# Designing a minibinder against CutA

How does a small protein hold on to a surface that mixes charged side chains, exposed backbone and scattered nonpolar groups? Burying a polar group costs it its contact with water, so the binder has to offer a partner in return while also matching the surface's shape. This is the problem posed by a site on the bacterial divalent-cation tolerance protein CutA, approached here with a 63-residue helical binder. Every structure and binding outcome below comes from computation, and none from measurement.

The target sequence: MTDKVVVFVTCGSASEAGRIARALVEERLAACVSISSSIRSVYRWGGKLCDDREVLLVIKTSRDLFDRVRRAVERMHSYQVPEVICLPVIDGAPNYLNWLAGELGGAAGPVTAPRKPRAGSTRRKK

The starting binder, which is the first lead: NNIPEMTPRELRLFVGSLEDVARDGTPRARADALANVRRALRLVDDPEIRRRLRRALRILEAQ

Backbone model:
Amino acid sequence: MTDKVVVFVTCGSASEAGRIARALVEERLAACVSISSSIRSVYRWGGKLCDDREVLLVIKTSRDLFDRVRRAVERMHSYQVPEVICLPVIDGAPNYLNWLAGELGGAAGPVTAPRKPRAGSTRRKK
Amino acid sequence: NNIPEMTPRELRLFVGSLEDVARDGTPRARADALANVRRALRLVDDPEIRRRLRRALRILEAQ
């Protein structure tokens, strides 16, 4: 019963993946973008079997922002036809979903503590 | 990707992606980036953007 979605995007460059992720979060089009280590993509292109090392972006956002996310990715992405697919979040931990909502759009609304939930940051553990 | 319709911010982000691919892109990503750099150089007048595009072009063509 949430309006949150996950968007998958693949990139053929780790540096490009980082650039796209940062832009989406800075523009408040995504609350969080998780960036994979290398993935292996097997697919057909131009009639040939391709086997590439790519990077996966896991973009956390809201359903009403998906078109803006898609357009932003399509304009930034080096591929002519980037993979941009949207999956619904069917449920989530209430405090996490509330934080996510507060980071989207222009409003930092009902979020009472301005903490960033980042793995690996020991100073922000509180 | 419709370069003439990009805002200045969108263009800077796109050029940044082309620079990133030049640095560490897969062969497919690099081929797409090379085509995009060449097309952008025909369409963009901003001197700083053109300088960045020419640098990316040198890297992509060197490989």
């Amino acid at each position: 019963m949430t309006d949150k979605v996950v968007v998958f995007v693949t990139c053929g460059s780790a540096s490009e993946a980082g650039r796209i992720a940062r832009a989406l979060v800075e523009e408040r089009l995504a609350a969080c973008v998780s960036i994979s280590s290398s993935i292996r993509s097997v697919y057909r292109w131009g009639g040939k079997l391709c086997d590439d090392r790519e990077v996966l972006l896991v973009i956390k956002t809201s359903r009403d922002l998906f078109d803006r996310v898609r357009r932003a990715v399509e304009r930034m992405h080096s591929y002519q036809v980037p993979e941009v697919i949207c999956l619904p979040v069917i449920d989530g931990a209430p405090n996490y979903l509330n934080w996510l909502a507060g980071e989207l759009g222009g409003a930092a609304g009902p979020v009472t503590a301005p903490r960033k939930p980042r793995a690996g940051s020991t100073r922000r553990k509180k | 990707n419709n370069i003439p319709e990009m805002t200045p911010r969108e263009l800077r982000l796109f050029v940044g992606s082309l620079e990133d691919v030049a640095r560490d892109g897969t062969p497919r990503a690099r081929a797409d980036a090379l085509a995009n750099v060449r097309r952008a150089l025909r369409l963009v007048d901003d001197p700083e953007i053109r300088r960045r595009l020419r640098r990316a072009l040198r890297i992509l063509e060197a490989q």

## 1. E5->K/D24->R

What happens when two acidic loop residues of the binder turn basic? The mutant is predicted to bind far worse, and it has no reliable docked position. In the current lead, E5 only grazes target R75, while D24 hydrogen-bonds to target S13 and S15, including the S15 backbone. Arginine is a poor substitute for a short hydrogen-bond acceptor, making position 24 the likelier culprit, though the pairing leaves this unproven.

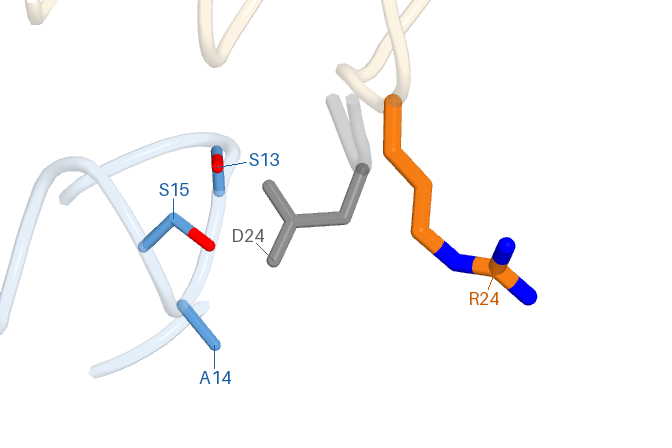
D24->R near target S13, A14 and S15, with the old side chain in gray, the new one in orange and target residues in blue. Dashes in these pictures mark polar contacts in a single prediction; a bond that most other predictions lack is treated as absent in the text.

## 2. A29->T

How does threonine fare in place of alanine in the binder's second helix? It is computed to be highly unfavorable. A29 rests against target G12, and with threonine no convincing complex forms. Glycine lets a neighbor come very close to the backbone, so there is probably no room for a branched side chain.

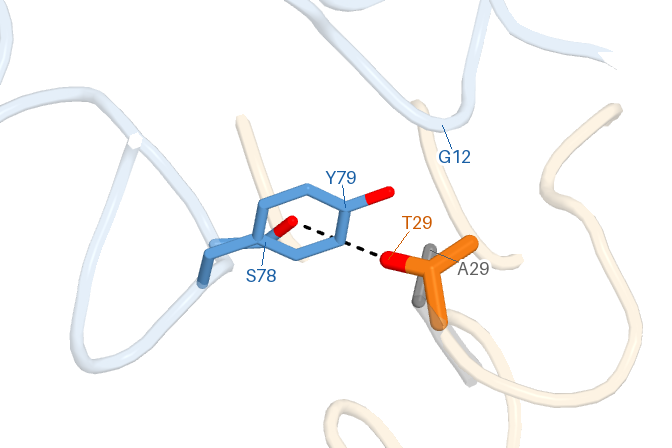
A29->T beside target G12, S78 and Y79.

## 3. F14->N

What if an aromatic residue in the binder's first helix becomes a small amide? Binding is predicted to be worse. F14 lies against target M76, whereas asparagine gives up that contact and hydrogen-bonds to the backbone of target R75. The new bond apparently does not repay the loss of nonpolar contact with methionine.

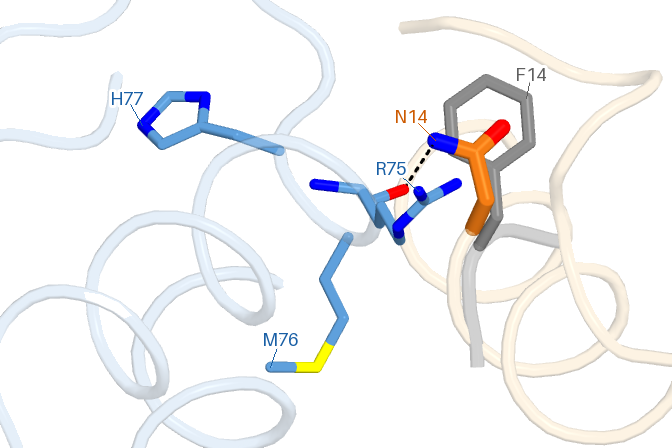
F14->N with target R75, M76 and H77.

## 4. M6->F

What does a ring in place of methionine do in the binder's opening loop? This mutant is predicted to bind better and becomes the current lead. Both side chains lean on target R75, so the partner is unchanged. A flat, rigid ring may simply suit arginine's long chain and planar charged group better than flexible methionine does.

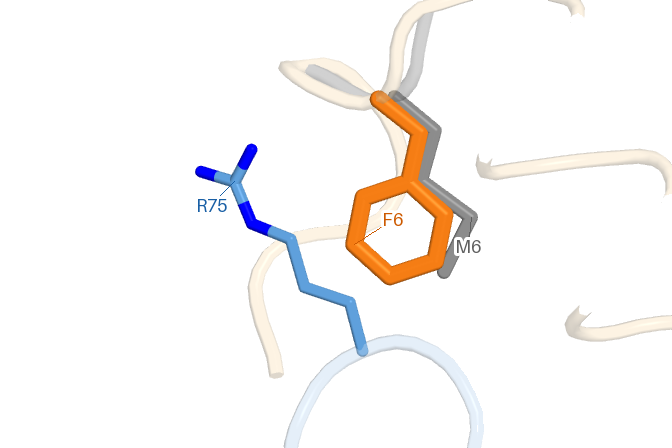
M6->F next to target R75.

## 5. D24->S

How does serine compare with aspartate in the loop after the binder's first helix? The mutation is computed to be unfavorable. The hydrogen bonds to target S13 and S15 disappear, and serine merely brushes target G12 and S13. Binder R28 also trades its hydrogen bond to target Y43 for one to the V81 backbone. Target S15 sits near the start of a helix, where free backbone NH groups welcome a carboxylate, which may explain the preference for aspartate.

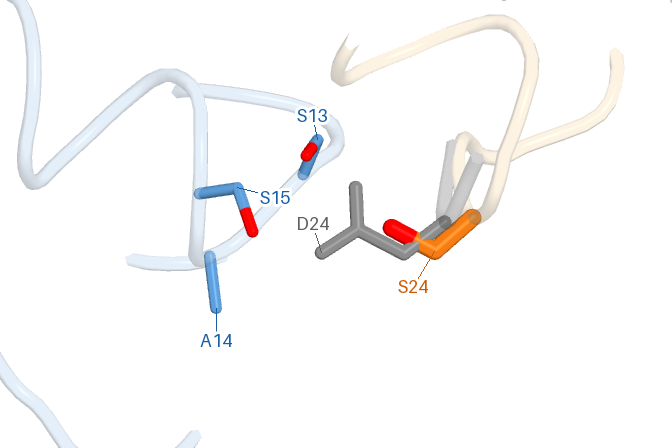
D24->S near target S13, A14 and S15.

## 6. T26->N

Further along that loop, what comes of exchanging a hydroxyl for an amide? The result is predicted to bind better, and it takes over as the current lead. Like threonine, N26 lies against target G12 and forms a backbone-to-backbone hydrogen bond with it. It adds hydrogen bonds to target Y79 and the R53 backbone, plausibly because an amide reaches farther and can both donate and accept. Binder R28 again switches its hydrogen bond from target Y43 to V81, a shift now seen with both outcomes.

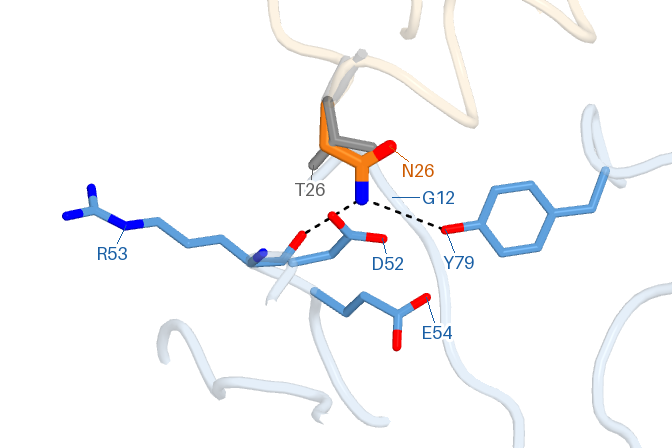
T26->N among target G12, D52, R53, E54 and Y79.

## 7. N26->A

What if the same binder position carries only a methyl group? The alanine mutant is predicted to bind worse than the current lead. The backbone bond to target G12 survives, but the snug fit against G12 and the bonds to target R53 and Y79 are gone. This supports the idea that the asparagine side chain itself contributes.

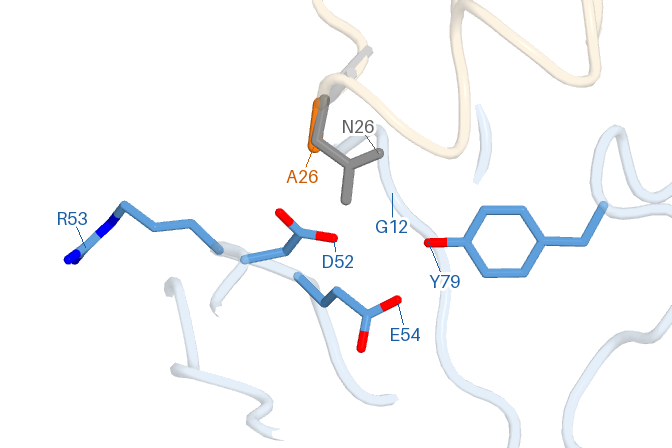
N26->A among target G12, D52, R53, E54 and Y79.

## 8. E5->V

What follows from making an acidic residue near the binder's N-terminus nonpolar? Predicted binding is essentially unchanged, and the current lead stays. Valine, like glutamate, only skims target R75. The negative charge here seems to contribute little, which strengthens the suspicion that D24->R did the damage in the first mutant.

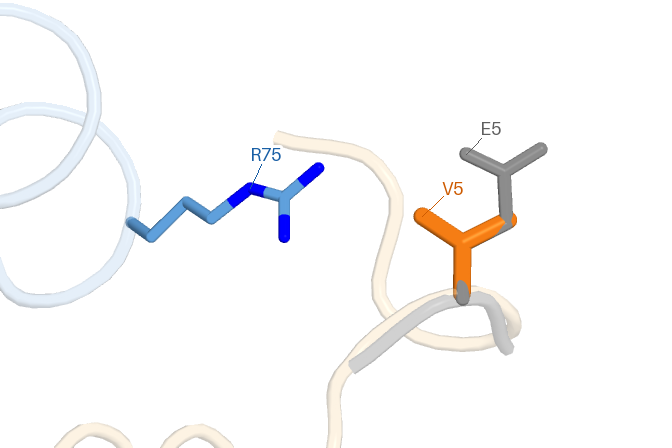
E5->V near target R75.

## 9. S17->H

How does the binder's first helix respond to histidine in place of serine? The mutation is computed to be strongly unfavorable. S17 touches target E16 and hydrogen-bonds to the target M76 backbone. Histidine keeps both interactions, hydrogen-bonds to E16 and presses against target R19, I20 and M76.

Meanwhile, binder L13 comes away from target A23 and M76, and binder E10 no longer lies against target R75. The ring may act as a wedge, gaining local contacts while lifting the neighboring stretch of helix.

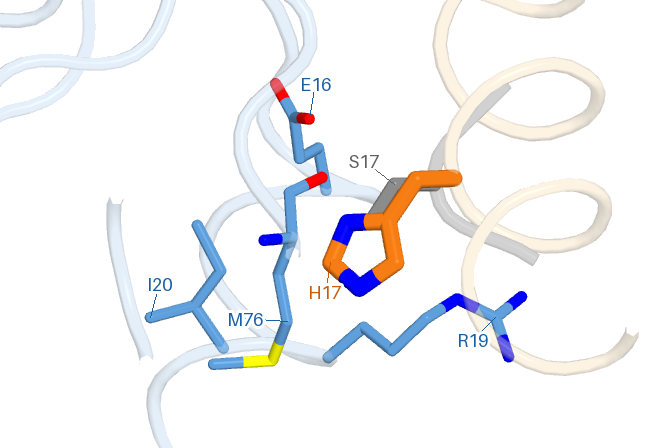
S17->H with target E16, R19, I20 and M76.

## 10. S17->V/L60->F

What about valine at that position, together with phenylalanine in the binder's third helix? The double mutant is predicted to bind better, so both mutations enter the current lead. V17 gives up serine's hydrogen bond but nestles among target E16, R19, M76 and S78, without displacing binder L13.

Position 60 makes no lasting contact with the target as either residue. A compact nonpolar fit at position 17 is therefore the more direct explanation, but neither mutation is tested alone, and F60 could act through the binder's fold.

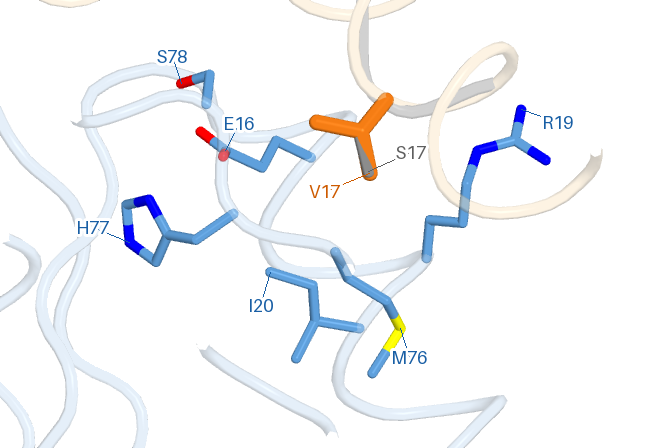
S17->V surrounded by target E16, R19, I20, M76, H77 and S78.

## 11. E5->R

What does reversing the charge at binder position 5 do on its own? The mutant is predicted to bind about as well as the current lead and is not kept. Glutamate's faint contact with target R75 is lost, and arginine finds no regular partner. With acidic, nonpolar and basic residues performing alike, this position appears peripheral.

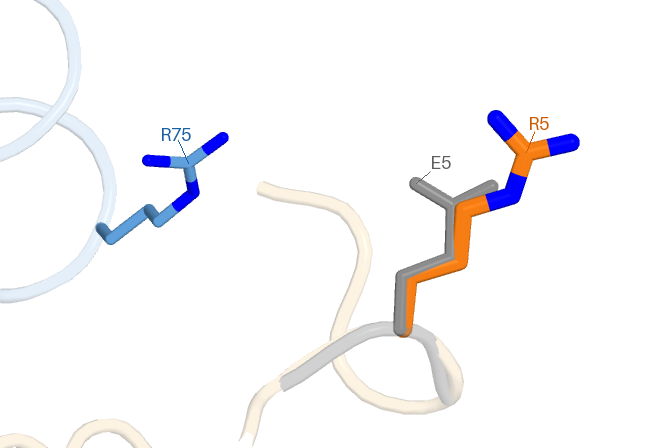
E5->R near target R75.

## 12. E10->Q

What is the effect of neutralizing a glutamate early in the binder's first helix? It is computed to be roughly neutral, so E10 remains. Glutamine still lies along target R75 but loses the salt bridge. Elsewhere, binder N1 gains a hydrogen bond to the R75 backbone, and binder R28 slips off target Y43. The salt bridge may be worth little because water competes for it, or these shifts may offset one another.

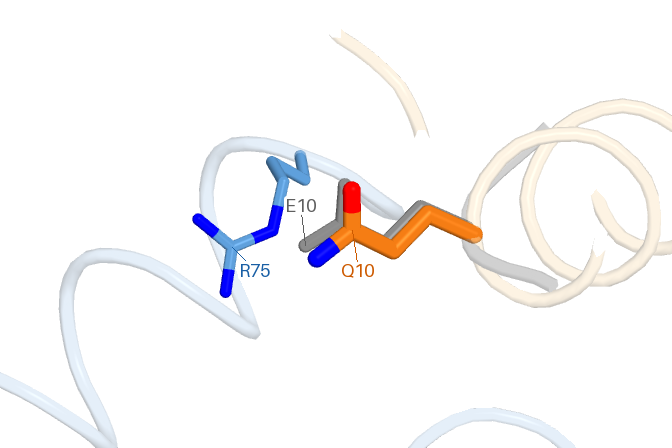
E10->Q beside target R75.

## 13. F6->V

How does a smaller nonpolar residue do at binder position 6? Valine is predicted to bind worse. It hardly reaches target R75, binder E10 stops resting against that arginine, and binder N36 loses its hydrogen bond to the target S78 backbone. Taken with the methionine comparison, this suggests that reach and a broad face matter here, beyond hydrophobicity alone.

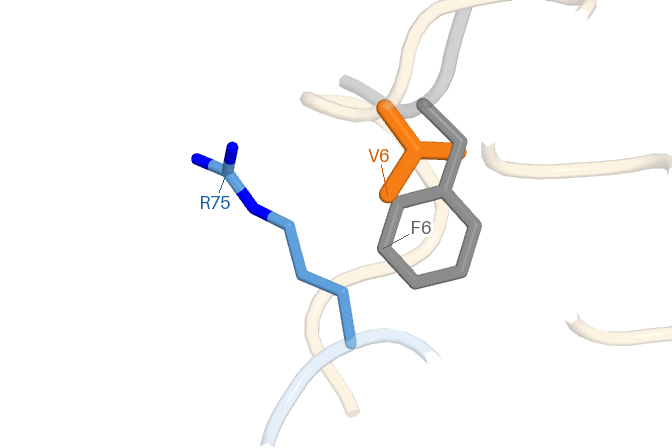
F6->V next to target R75.

## 14. A33->Q

What happens when an alanine in the binder's second helix grows into glutamine? Much worse binding is predicted. A33 has only slight contact with target S78, while glutamine hydrogen-bonds to its backbone. New contacts also join binder N1, R9 and L13 to target R75, E26 and R19, respectively.

However, binder F14 leaves target M76, and binder V17 leaves target R19 and S78. The longer side chain seems to shift the binder, sacrificing central packing that the added contacts cannot replace.

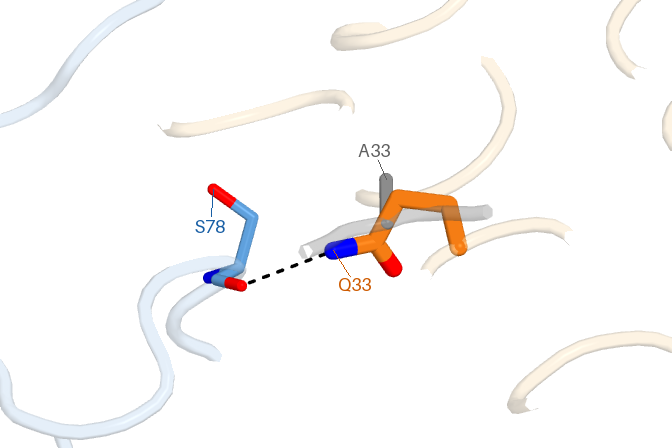
A33->Q beside target S78.

## 15. E10->I/V21->M

How do two nonpolar substitutions in the binder's first helix work together? The pair is computed to be very unfavorable, leaving no dependable model of the complex. In the current lead, E10 pairs with target R75 and V21 sits against target E16. Since glutamine is tolerated at position 10, charge loss alone is an unlikely cause. Isoleucine's branching or methionine's length could be responsible, and the contacts cannot tell us which.

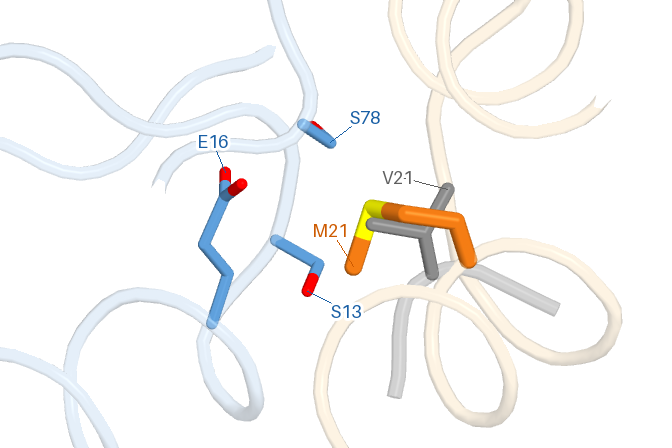
V21->M near target S13, E16 and S78.

## 16. D24->M/N26->A

What if two polar residues in the loop between the binder's first and second helices become nonpolar? This mutant is predicted to bind far worse, and its placement on the target is uncertain. Neither new side chain can reproduce the hydrogen bonds from D24 to target S13 and S15, or from N26 to target R53 and Y79. N26->A is already unfavorable alone, and losing the aspartate probably compounds the harm.

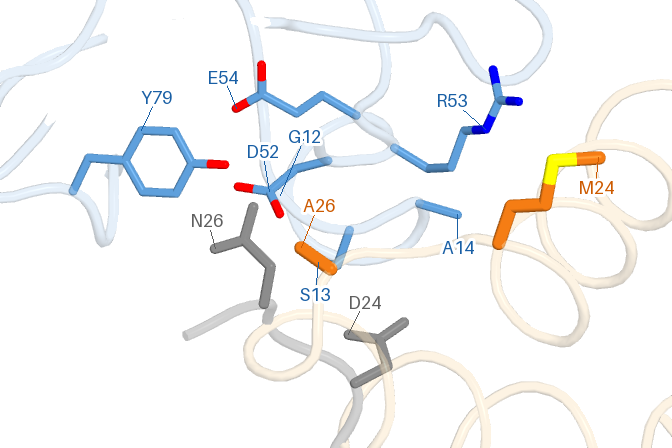
D24->M/N26->A with target G12, S13, A14, D52, R53, E54 and Y79.

## 17. F6->V/V21->P

What results from valine at binder position 6 plus proline late in the first helix? The combination is computed to be severely unfavorable, with no trustworthy bound arrangement. F6->V alone already weakens the modelled contact with target R75. Proline replaces the valine lying against target E16 and lacks the backbone NH that a helix uses, so it may also distort the approach to the D24 loop.

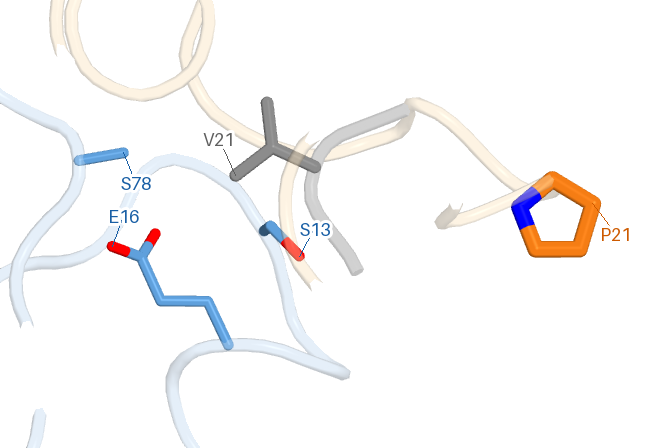
V21->P near target S13, E16 and S78, with the mutant laid onto the earlier design's pose.

## What this target wants from a binder

The best design overall is the tenth mutant, carrying M6->F/S17->V/T26->N/L60->F. It is predicted to bind far better than the starting binder, with a confidently modelled interface.

Its sequence: NNIPEFTPRELRLFVGVLEDVARDGNPRARADALANVRRALRLVDDPEIRRRLRRALRIFEAQ

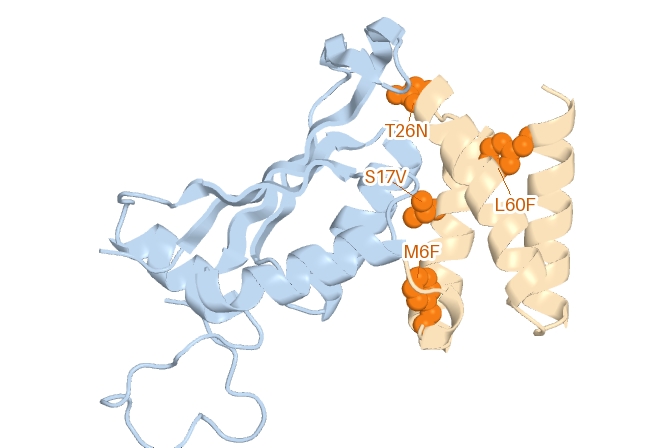
The final complex, with the target in pale blue, the binder in pale orange and the side chains that differ from the start as orange spheres.

Along the target's helices, the predictions favor nonpolar side chains of well-matched size. That means an aromatic ring at binder position 6 against target R75, phenylalanine at 14 against target M76, and probably a compact valine at 17. Binder L13 and V21 complete this face, though neither is varied alone.

Around target G12, S13 and S15, the predictions favor short polar side chains in the binder's loop: aspartate at 24 for the serines, and asparagine at 26 to reach target R53 and Y79. Binder positions 29 and 33 do best as the alanines they start as.

Binder R9 and D20 form salt bridges with target E27 and R19, while binder R28, D32 and N36 engage the target's S78 to V81 loop, but their importance is untested. Binder position 5 tolerates varied chemistry, and position 10 accepts glutamine.

The predictions argue against a bulky ring at 17, larger residues at 29 and 33, a small one at 6, and removal of the loop's hydrogen-bonding side chains. Above all, they disfavor gaining a hydrogen bond at the expense of the packing around target M76.